# Substitutions in a nanobody against a CHY-type domain-containing protein

The target is a CHY-type domain-containing protein from the Terrabacteria group.

Target sequence: MSIVPDDRPRVLGPVVDDMTRCVHYQGPTDIIAIRFACCGEYYPCHRCHEETVKHATQQWAAHERDRRAILCGACGHELTIAEYFAATACPRCSALFNERCALHREHYFQLDRS

Starting nanobody, numbered sequentially along the chain: EVQLVESGGGLVQPGGSLTLSCAASGFTFSDNPFAWYRQAPGKKRELVAGIQSSGITNYMDSVKGRFTISRDNAKNSVYLQMNSLRAEDTAVYYCATSLTYYDDGEEYSRSLWGQGTLVTVSS

This is the structural model for those sequences.
């Protein structure tokens, strides 16, 4: 009997491996998927979402930083947005995240109230 | 040519030390993160240590306190200092990076791997 990491959420879009890499980002540290506020589904990146869905993308609001919206593709651990913003690596398995992900946060997350 | 070349592997006794080097060429070294991976016979390749372009590092639990990853932007090189080596550290060690490139204005990334260097820890 096993209630194991293989029960982790599905990741949609043009995924290329079990670590949630996609046709757009295939480097060693491209191992996260993002749960989108607009639909609640995980995609490896904003372009995977745009290419798959027909609805407009919605950001997570600045007050929603306690919501789990980041999946580590290396081990299946889910992070809150607040944990992800502070992390350089998965807190469970230590797999390194792509440092360029900070440049893409505005695709997914409202960064301030304006 | 875009490449990574590892060196410094060899045979070492338990408790010994080794320094691995990874020389990068053909791309802008200082903009890229690097990592060392290893693969023992019959095992999956696993992350050992990583270093971001900012210098931030991470390590797998079993090597914390024994291994140190570092980078030297002037020499376009990444290093893995391995101390207190154990038989379980025997593996082929690979240097890897993530390369960002653009196609028709769209951002992509791909991996770049070295050919590996063998480390054998044995008496």

All structures and changes in binding described here are computed predictions, not laboratory measurements.

## Variant 1: N58G and Y108E

Predicted binding to the target under N58G and Y108E is preserved. In CDR2, glycine gives up the asparagine's packing against target A89 and L96. In CDR3, glutamate trades the tyrosine's contact with target H24 and hydrogen bond to target R47 for a salt bridge with that arginine. The two effects may be small or may cancel, and the starting design remains the running best.

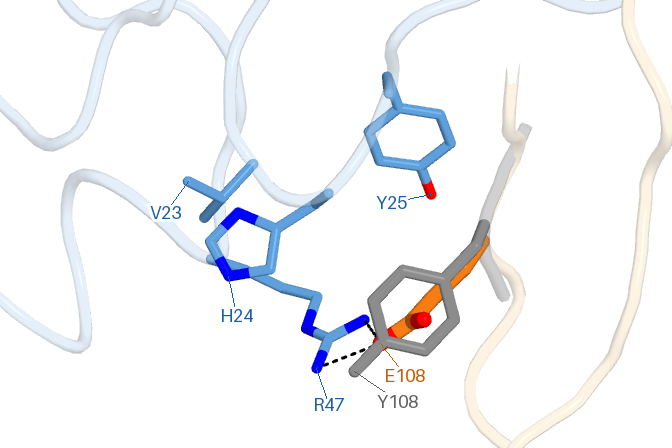
Y108E beside target H24 and R47, with the old side chain gray, the new one orange and target residues blue. Each close-up shows one of several predicted models, with close polar atoms joined by dashes; some don't hold up in repeat predictions, and the text doesn't count them.

## Variant 2: Q52L and N58G

The expected effect of Q52L and N58G on affinity is beneficial. Binder Q52 lay against target T88 and E99; leucine keeps E99 and picks up target L96, which binder G58 now only grazes. The backbone of binder S54 also gains a hydrogen bond to target E99. Pairing two leucines plausibly buries nonpolar surface, though neither substitution is tested alone. Both are carried forward.

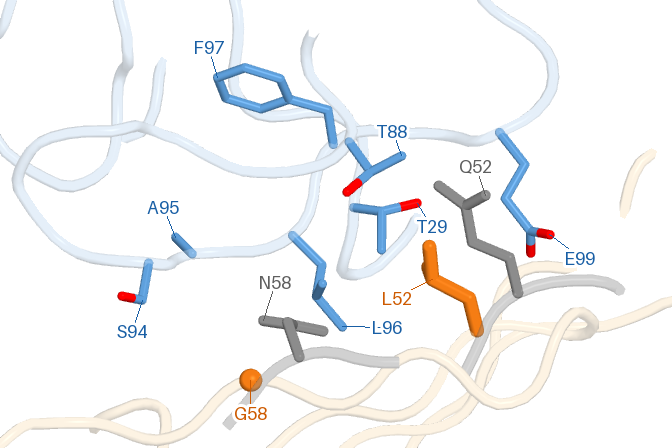
Q52L and N58G with target T88, S94, L96 and E99.

## Variant 3: S109R

Given S109R, we would expect improved binding. Both residues make backbone hydrogen bonds with target H24 and Q26 and rest against Y25, but arginine replaces the serine's hydrogen bond to target D30 with a salt bridge. That charge pair apparently outweighs the nearby positive charge of target R100 and the loss of the serine hydroxyl's bond to the Q26 backbone. R109 joins the running best.

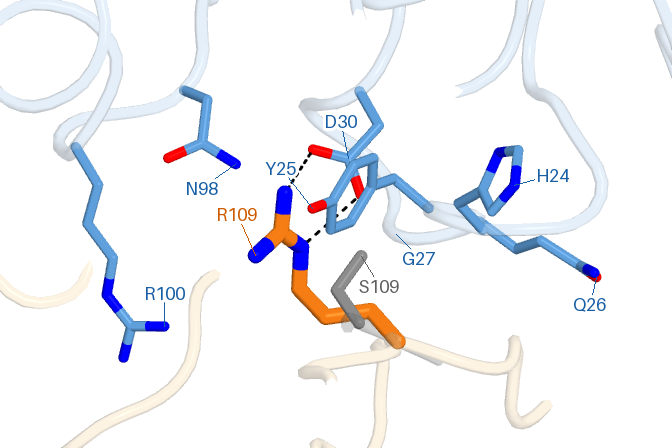
S109R among target Y25, Q26, D30 and R100.

## Variant 4: G58R

Once G58R is introduced, the nanobody is predicted to become a far weaker binder. Arginine lies against target L96, which glycine hardly reached, but binder P33, Y37 and K44 lose their respective contacts with target T29, R21 and D18. Such scattered losses suggest that the long side chain changes how the whole nanobody sits.

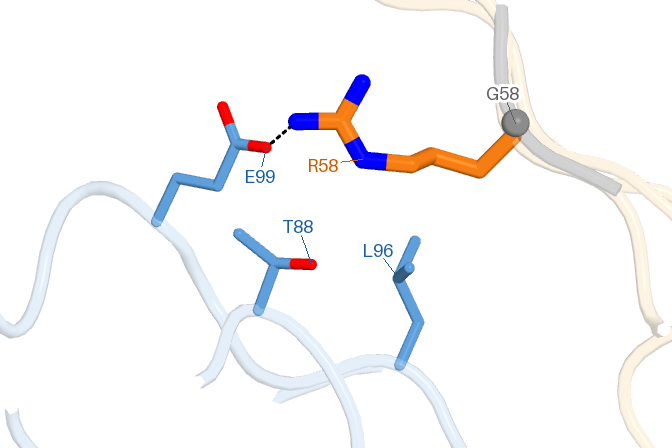
G58R near target T88, L96 and E99, with the old binder laid onto the new pose.

## Variant 5: L52Y and G58T

When L52Y and G58T are modeled, the complex is strongly destabilized. Tyrosine keeps the leucine's contacts and adds hydrogen bonds to the backbone of target T88 and F97, while threonine meets target L96. These local gains do not explain the result. Binder P33 again leaves target T29, so the extra bulk may be shifting the fit.

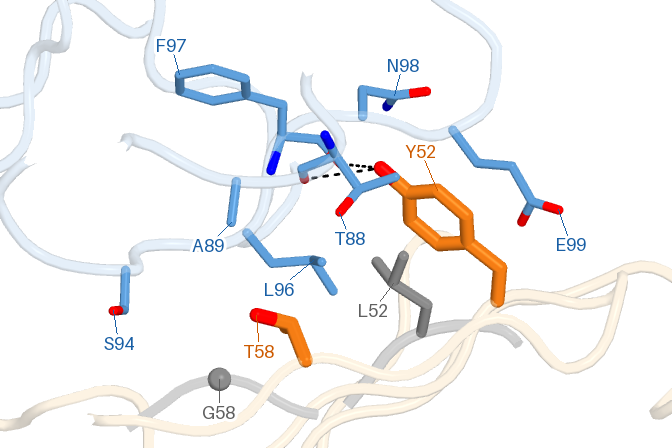
L52Y and G58T beside target T88, L96, F97 and E99.

## Variant 6: G58M and T97I

For the G58M and T97I variant, the interface is predicted to bind far worse. Binder G58 only brushed target S94 and L96, as binder T97 did target P28. The variant cannot be placed reliably, so there are no new contacts to interpret, although crowding at position 58 would agree with G58R.

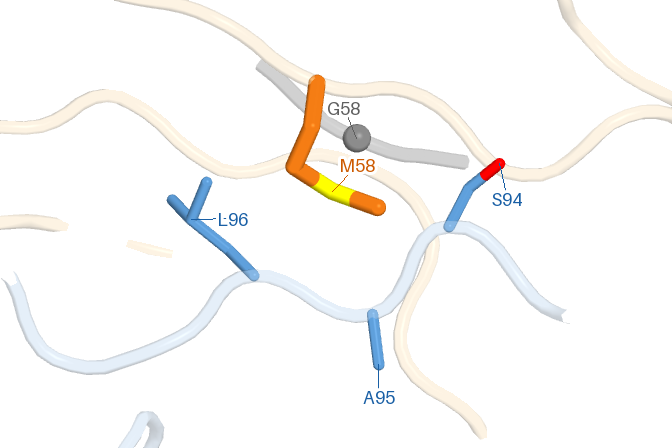
G58M with target S94, A95 and L96.

## Variant 7: L52K and Y59H

Computed binding under L52K and Y59H is impaired. Lysine retains contact with target L96 and E99 and hydrogen-bonds to the backbone of T88 and F97. Binder residue 59 stays at the fringe, near target C93 and S94. The cost of partly burying a charge may exceed what the new bonds return, but Y59H could also contribute.

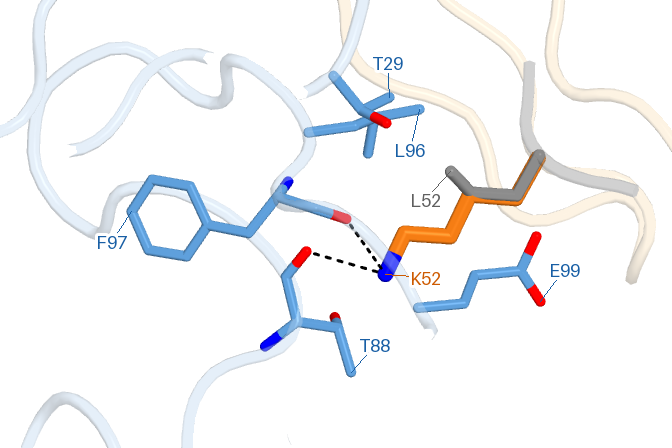
L52K among target T88, L96, F97 and E99.

## Variant 8: L52R

The predicted effect of L52R on affinity is severely detrimental. Arginine reaches target T88 and hydrogen-bonds to the F97 backbone, but gives up the leucine's contact with L96, and binder P33 separates from target T29. Tyrosine, lysine and arginine all find backbone partners here in designs that fare worse, which suggests that a compact nonpolar fit matters more.

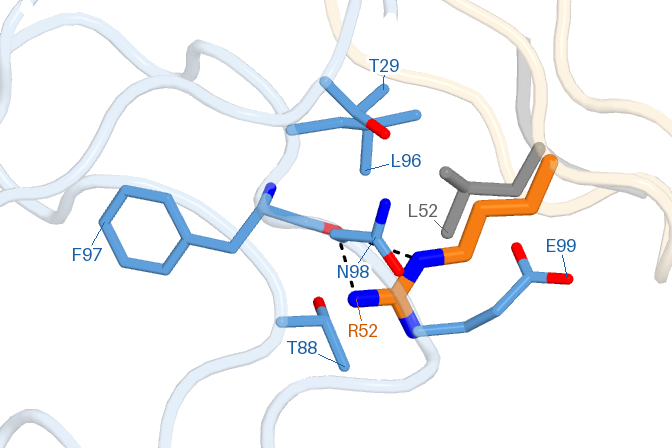
L52R with target T29, T88, L96, F97 and E99.

## Variant 9: I51V and R110W

With I51V and R110W, we would expect diminished binding. Binder residue 51 scarcely reaches target L96 in either form, while tryptophan settles against target Q26, which the arginine only skimmed. The contacts offer no clear reason for the decline.

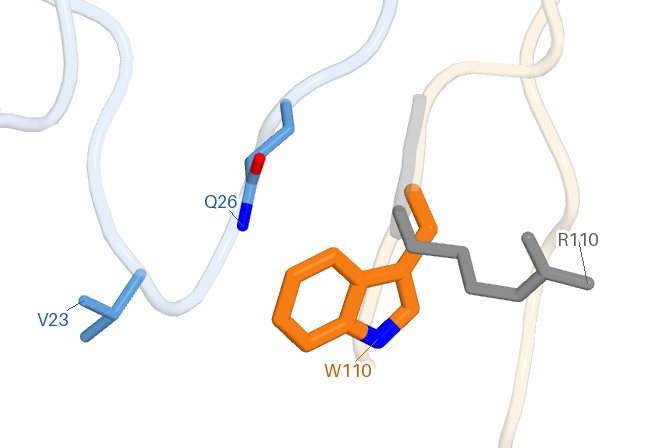
R110W beside target V23 and Q26.

## Variant 10: S98L and E107W

Once S98L and E107W are in place, the nanobody becomes a much weaker binder in the prediction. Binder E107 made a salt bridge with target R100 and a backbone hydrogen bond to R47, while binder S98 sat lightly beside target Q26, G27 and P28. No dependable arrangement emerges for the variant. Losing the charge pair, adding bulk, or both could be responsible.

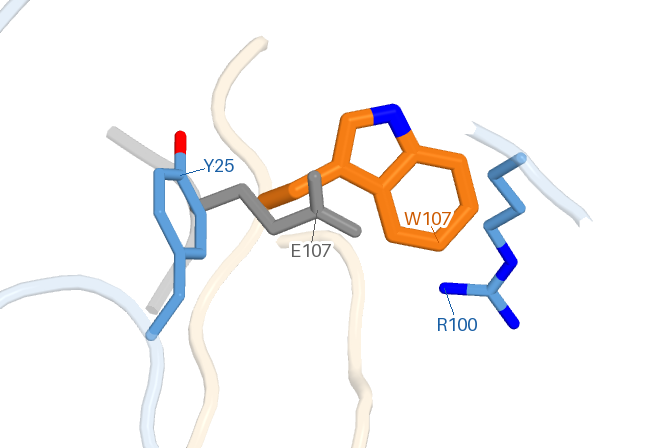
E107W near target Y25 and R100, with the variant laid onto the earlier design's pose.

## Variant 11: G58A and R109Q

Modeling G58A and R109Q leaves the complex greatly destabilized. Glutamine keeps the backbone pairing with target H24 and Q26 but exchanges the D30 salt bridge for a hydrogen bond to target N98. Alanine presses against target S94 and L96, and binder P33 loses target T29, as it did with arginine or threonine at 58. Even a methyl group may be too much there, though its effect cannot be separated from the lost charge.

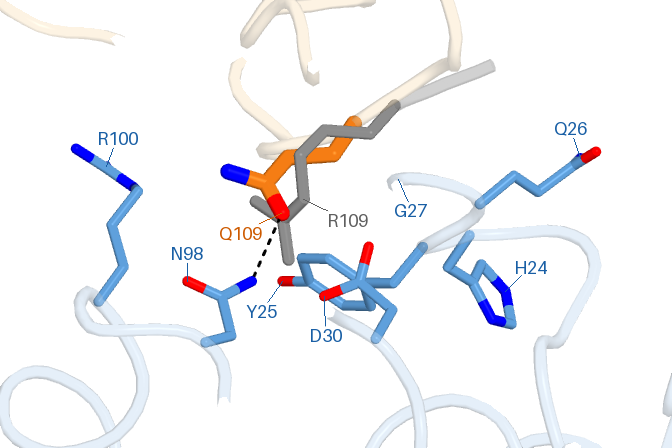
R109Q among target H24, Q26, D30 and N98.

## Variant 12: Y108T and R109Y

The Y108T and R109Y variant is computed to bind worse. Threonine is too short to reproduce the tyrosine's packing against target H24 and R47 or its hydrogen bond to R47. The new ring at binder 109 touches target Y25, D30 and R100 but cannot form a salt bridge. A new charge pair between binder D103 and target R47 apparently does not make up the difference.

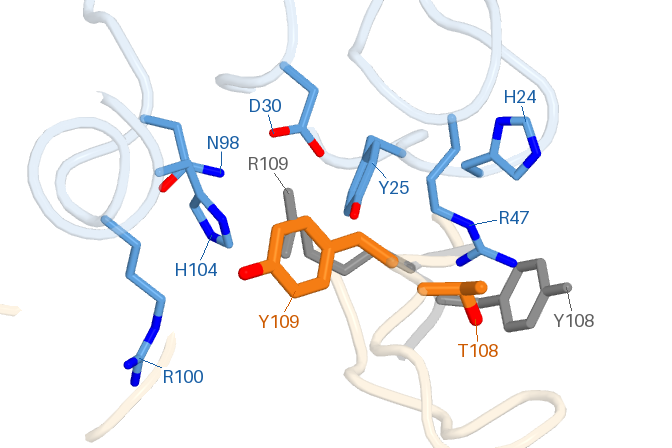
Y108T and R109Y with target H24, Y25, D30, R47 and R100.

## Variant 13: S54N and I56P

Under S54N and I56P, predicted binding is impaired. The backbone hydrogen bond from binder residue 54 to target E99 disappears, while residue 56 stays in marginal contact with target L96. Proline restricts the backbone and may reshape this CDR2 turn, but either substitution could be at fault.

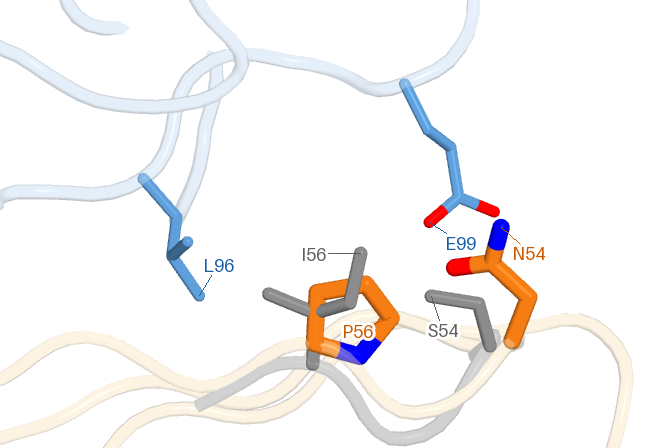
S54N and I56P beside target L96 and E99.

## Variant 14: Y108R and R109K

The expected effect of Y108R and R109K on affinity is strongly detrimental. The pair removes the ring that lay against target H24 and R47 and the arginine that paired with target D30. The modeled placement is too uncertain to show what replaces them. Repulsion between binder R108 and target R47 is plausible, and lysine may be an imperfect stand-in for arginine.

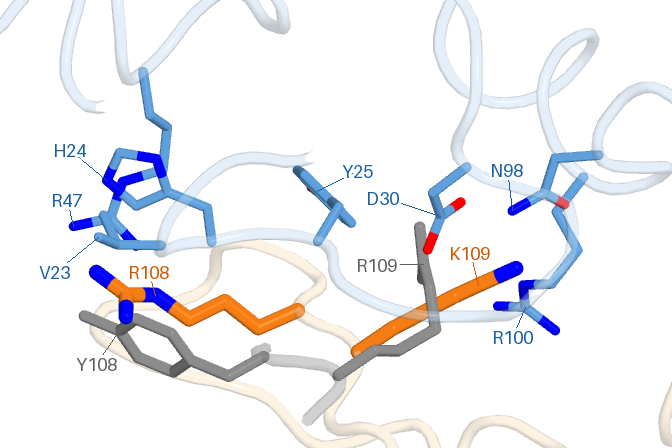
Y108R and R109K with target H24, D30 and R47.

## Variant 15: Y108R and R109S

Given Y108R and R109S, binding is expected to diminish. Binder R108 still lies along target H24 and R47 and adds a hydrogen bond to the V23 backbone, but it puts a positive charge next to R47. Serine at 109 reduces the salt bridge with target D30 to a hydrogen bond. Both substitutions probably worsen the charge match.

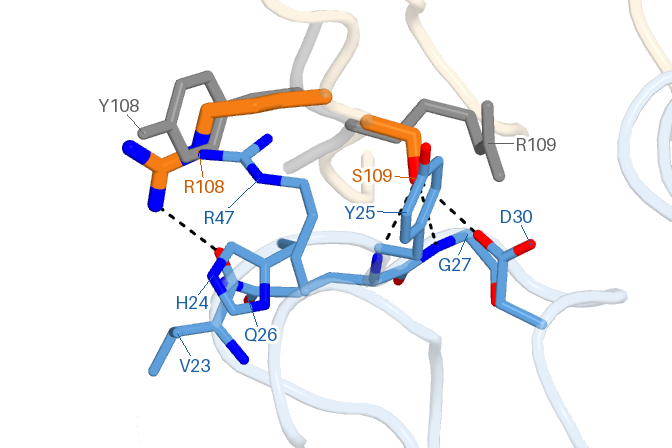
Y108R and R109S among target V23, H24, D30 and R47.

## Variant 16: L52V and S111M

Once L52V and S111M are introduced, the nanobody is predicted to become a tighter binder. Valine preserves the contacts with target L96 and E99, while binder S54 gains another hydrogen bond to E99 and binder I56 meets target T88. Where binder S111 only grazed target Q26, methionine pairs with it backbone to backbone and extends over target R21, G27 and P28. This added packing is a likely contributor, though valine may share the credit. Both enter the running best.

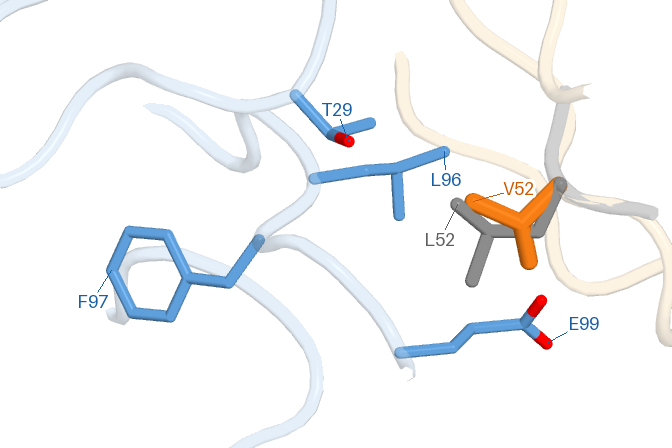
L52V beside target T29, L96, F97 and E99.

## Variant 17: M111T

When M111T is modeled, the complex is sharply destabilized. Threonine keeps the backbone pairing with target Q26 and even adds a side-chain hydrogen bond to that backbone, but the packing against target R21, G27 and P28 is gone. As a lone substitution, it argues that the methionine's nonpolar reach is worth much more than the extra polar bond.

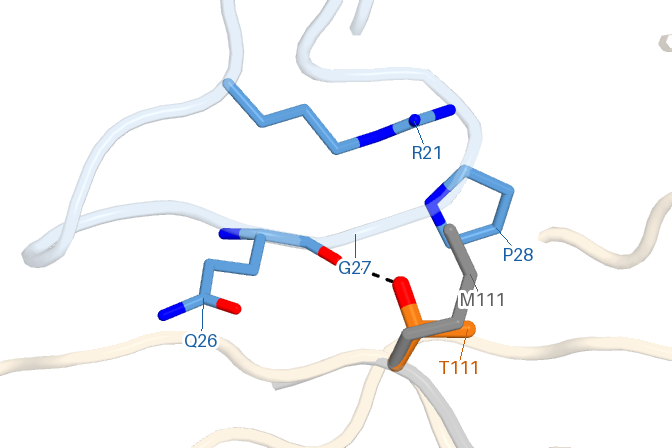
M111T with target R21, Q26, G27 and P28.

## Variant 18: Y108G and R109S

For the Y108G and R109S variant, the modeled interface binds worse. Glycine leaves nothing to cover target H24 and R47. Serine hydrogen-bonds to target D30 and the backbone of Q26 and G27, but the salt bridge is lost, and binder L47 also parts from target A95. The small polar contacts seem unable to replace the ring and the charge together.

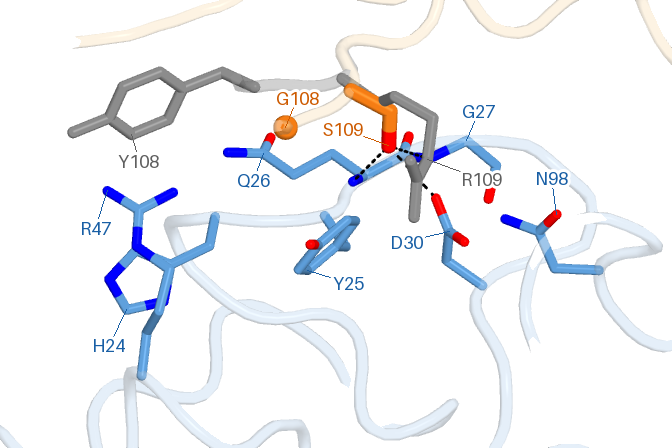
Y108G and R109S among target H24, Q26, G27, D30 and R47.

## Variant 19: A96V and R109I

Predicted binding under A96V and R109I is impaired. Valine makes fuller contact with target P28 than alanine did. Isoleucine maintains the backbone bonds to target H24 and Q26 and the contact with Y25, but offers nothing to D30. The missing salt bridge is the simplest reading, although A96V is not tested separately and binder L47 again loses target A95.

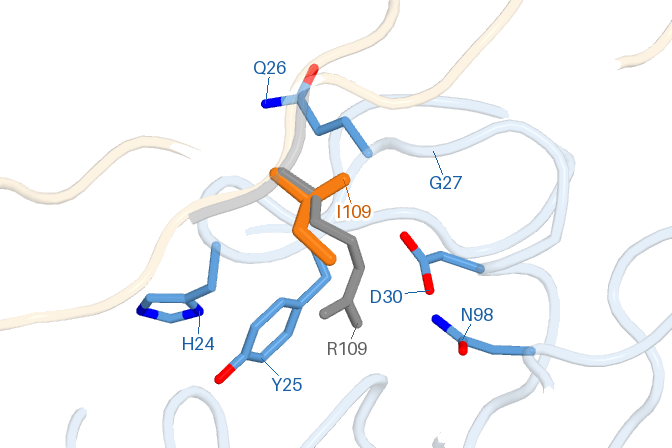
R109I beside target H24, Y25, Q26 and D30.

## The overall best design

The overall best is variant 16, which differs from the start by Q52V, N58G, S109R and S111M. It is predicted to bind far better than the starting nanobody, with a confidently modeled interface.

Final sequence: EVQLVESGGGLVQPGGSLTLSCAASGFTFSDNPFAWYRQAPGKKRELVAGIVSSGITGYMDSVKGRFTISRDNAKNSVYLQMNSLRAEDTAVYYCATSLTYYDDGEEYRRMLWGQGTLVTVSS

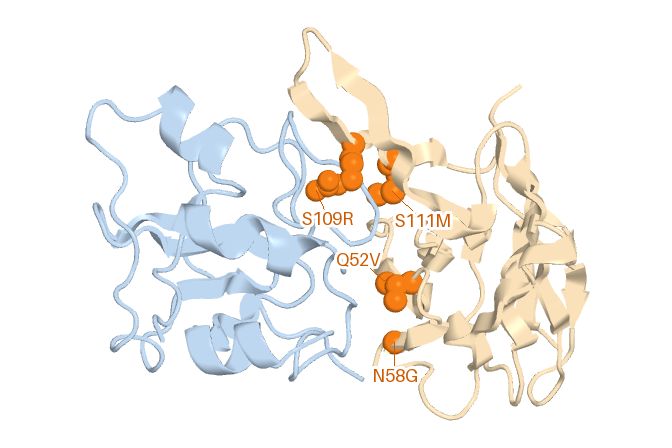
The whole final complex, with the target pale blue, the binder pale orange and the side chains that differ from the start as orange spheres.

## What this target wants from a binder

The predictions favor a CDR3 that pairs its backbone with target H24 and Q26 and adds well-matched side chains. The clearest evidence is for arginine at binder 109, facing target D30, and methionine at 111, covering target R21, G27 and P28. Paired substitutions also support keeping binder Y108 against target H24 and R47, and binder E107 opposite target R100.

In CDR2, the predictions favor a compact hydrophobic residue at 52, valine or leucine, against target L96 and E99. They also favor glycine at 58, and the best design retains binder S53 and S54 as hydrogen-bond partners for target E99.

The modeled results argue against long charged or aromatic side chains at binder 52, added bulk at 58, a positive charge at 108, giving up the arginine at 109, and a short polar residue at 111. An extra hydrogen bond is a poor guide here when it comes at the cost of nonpolar packing or a salt bridge.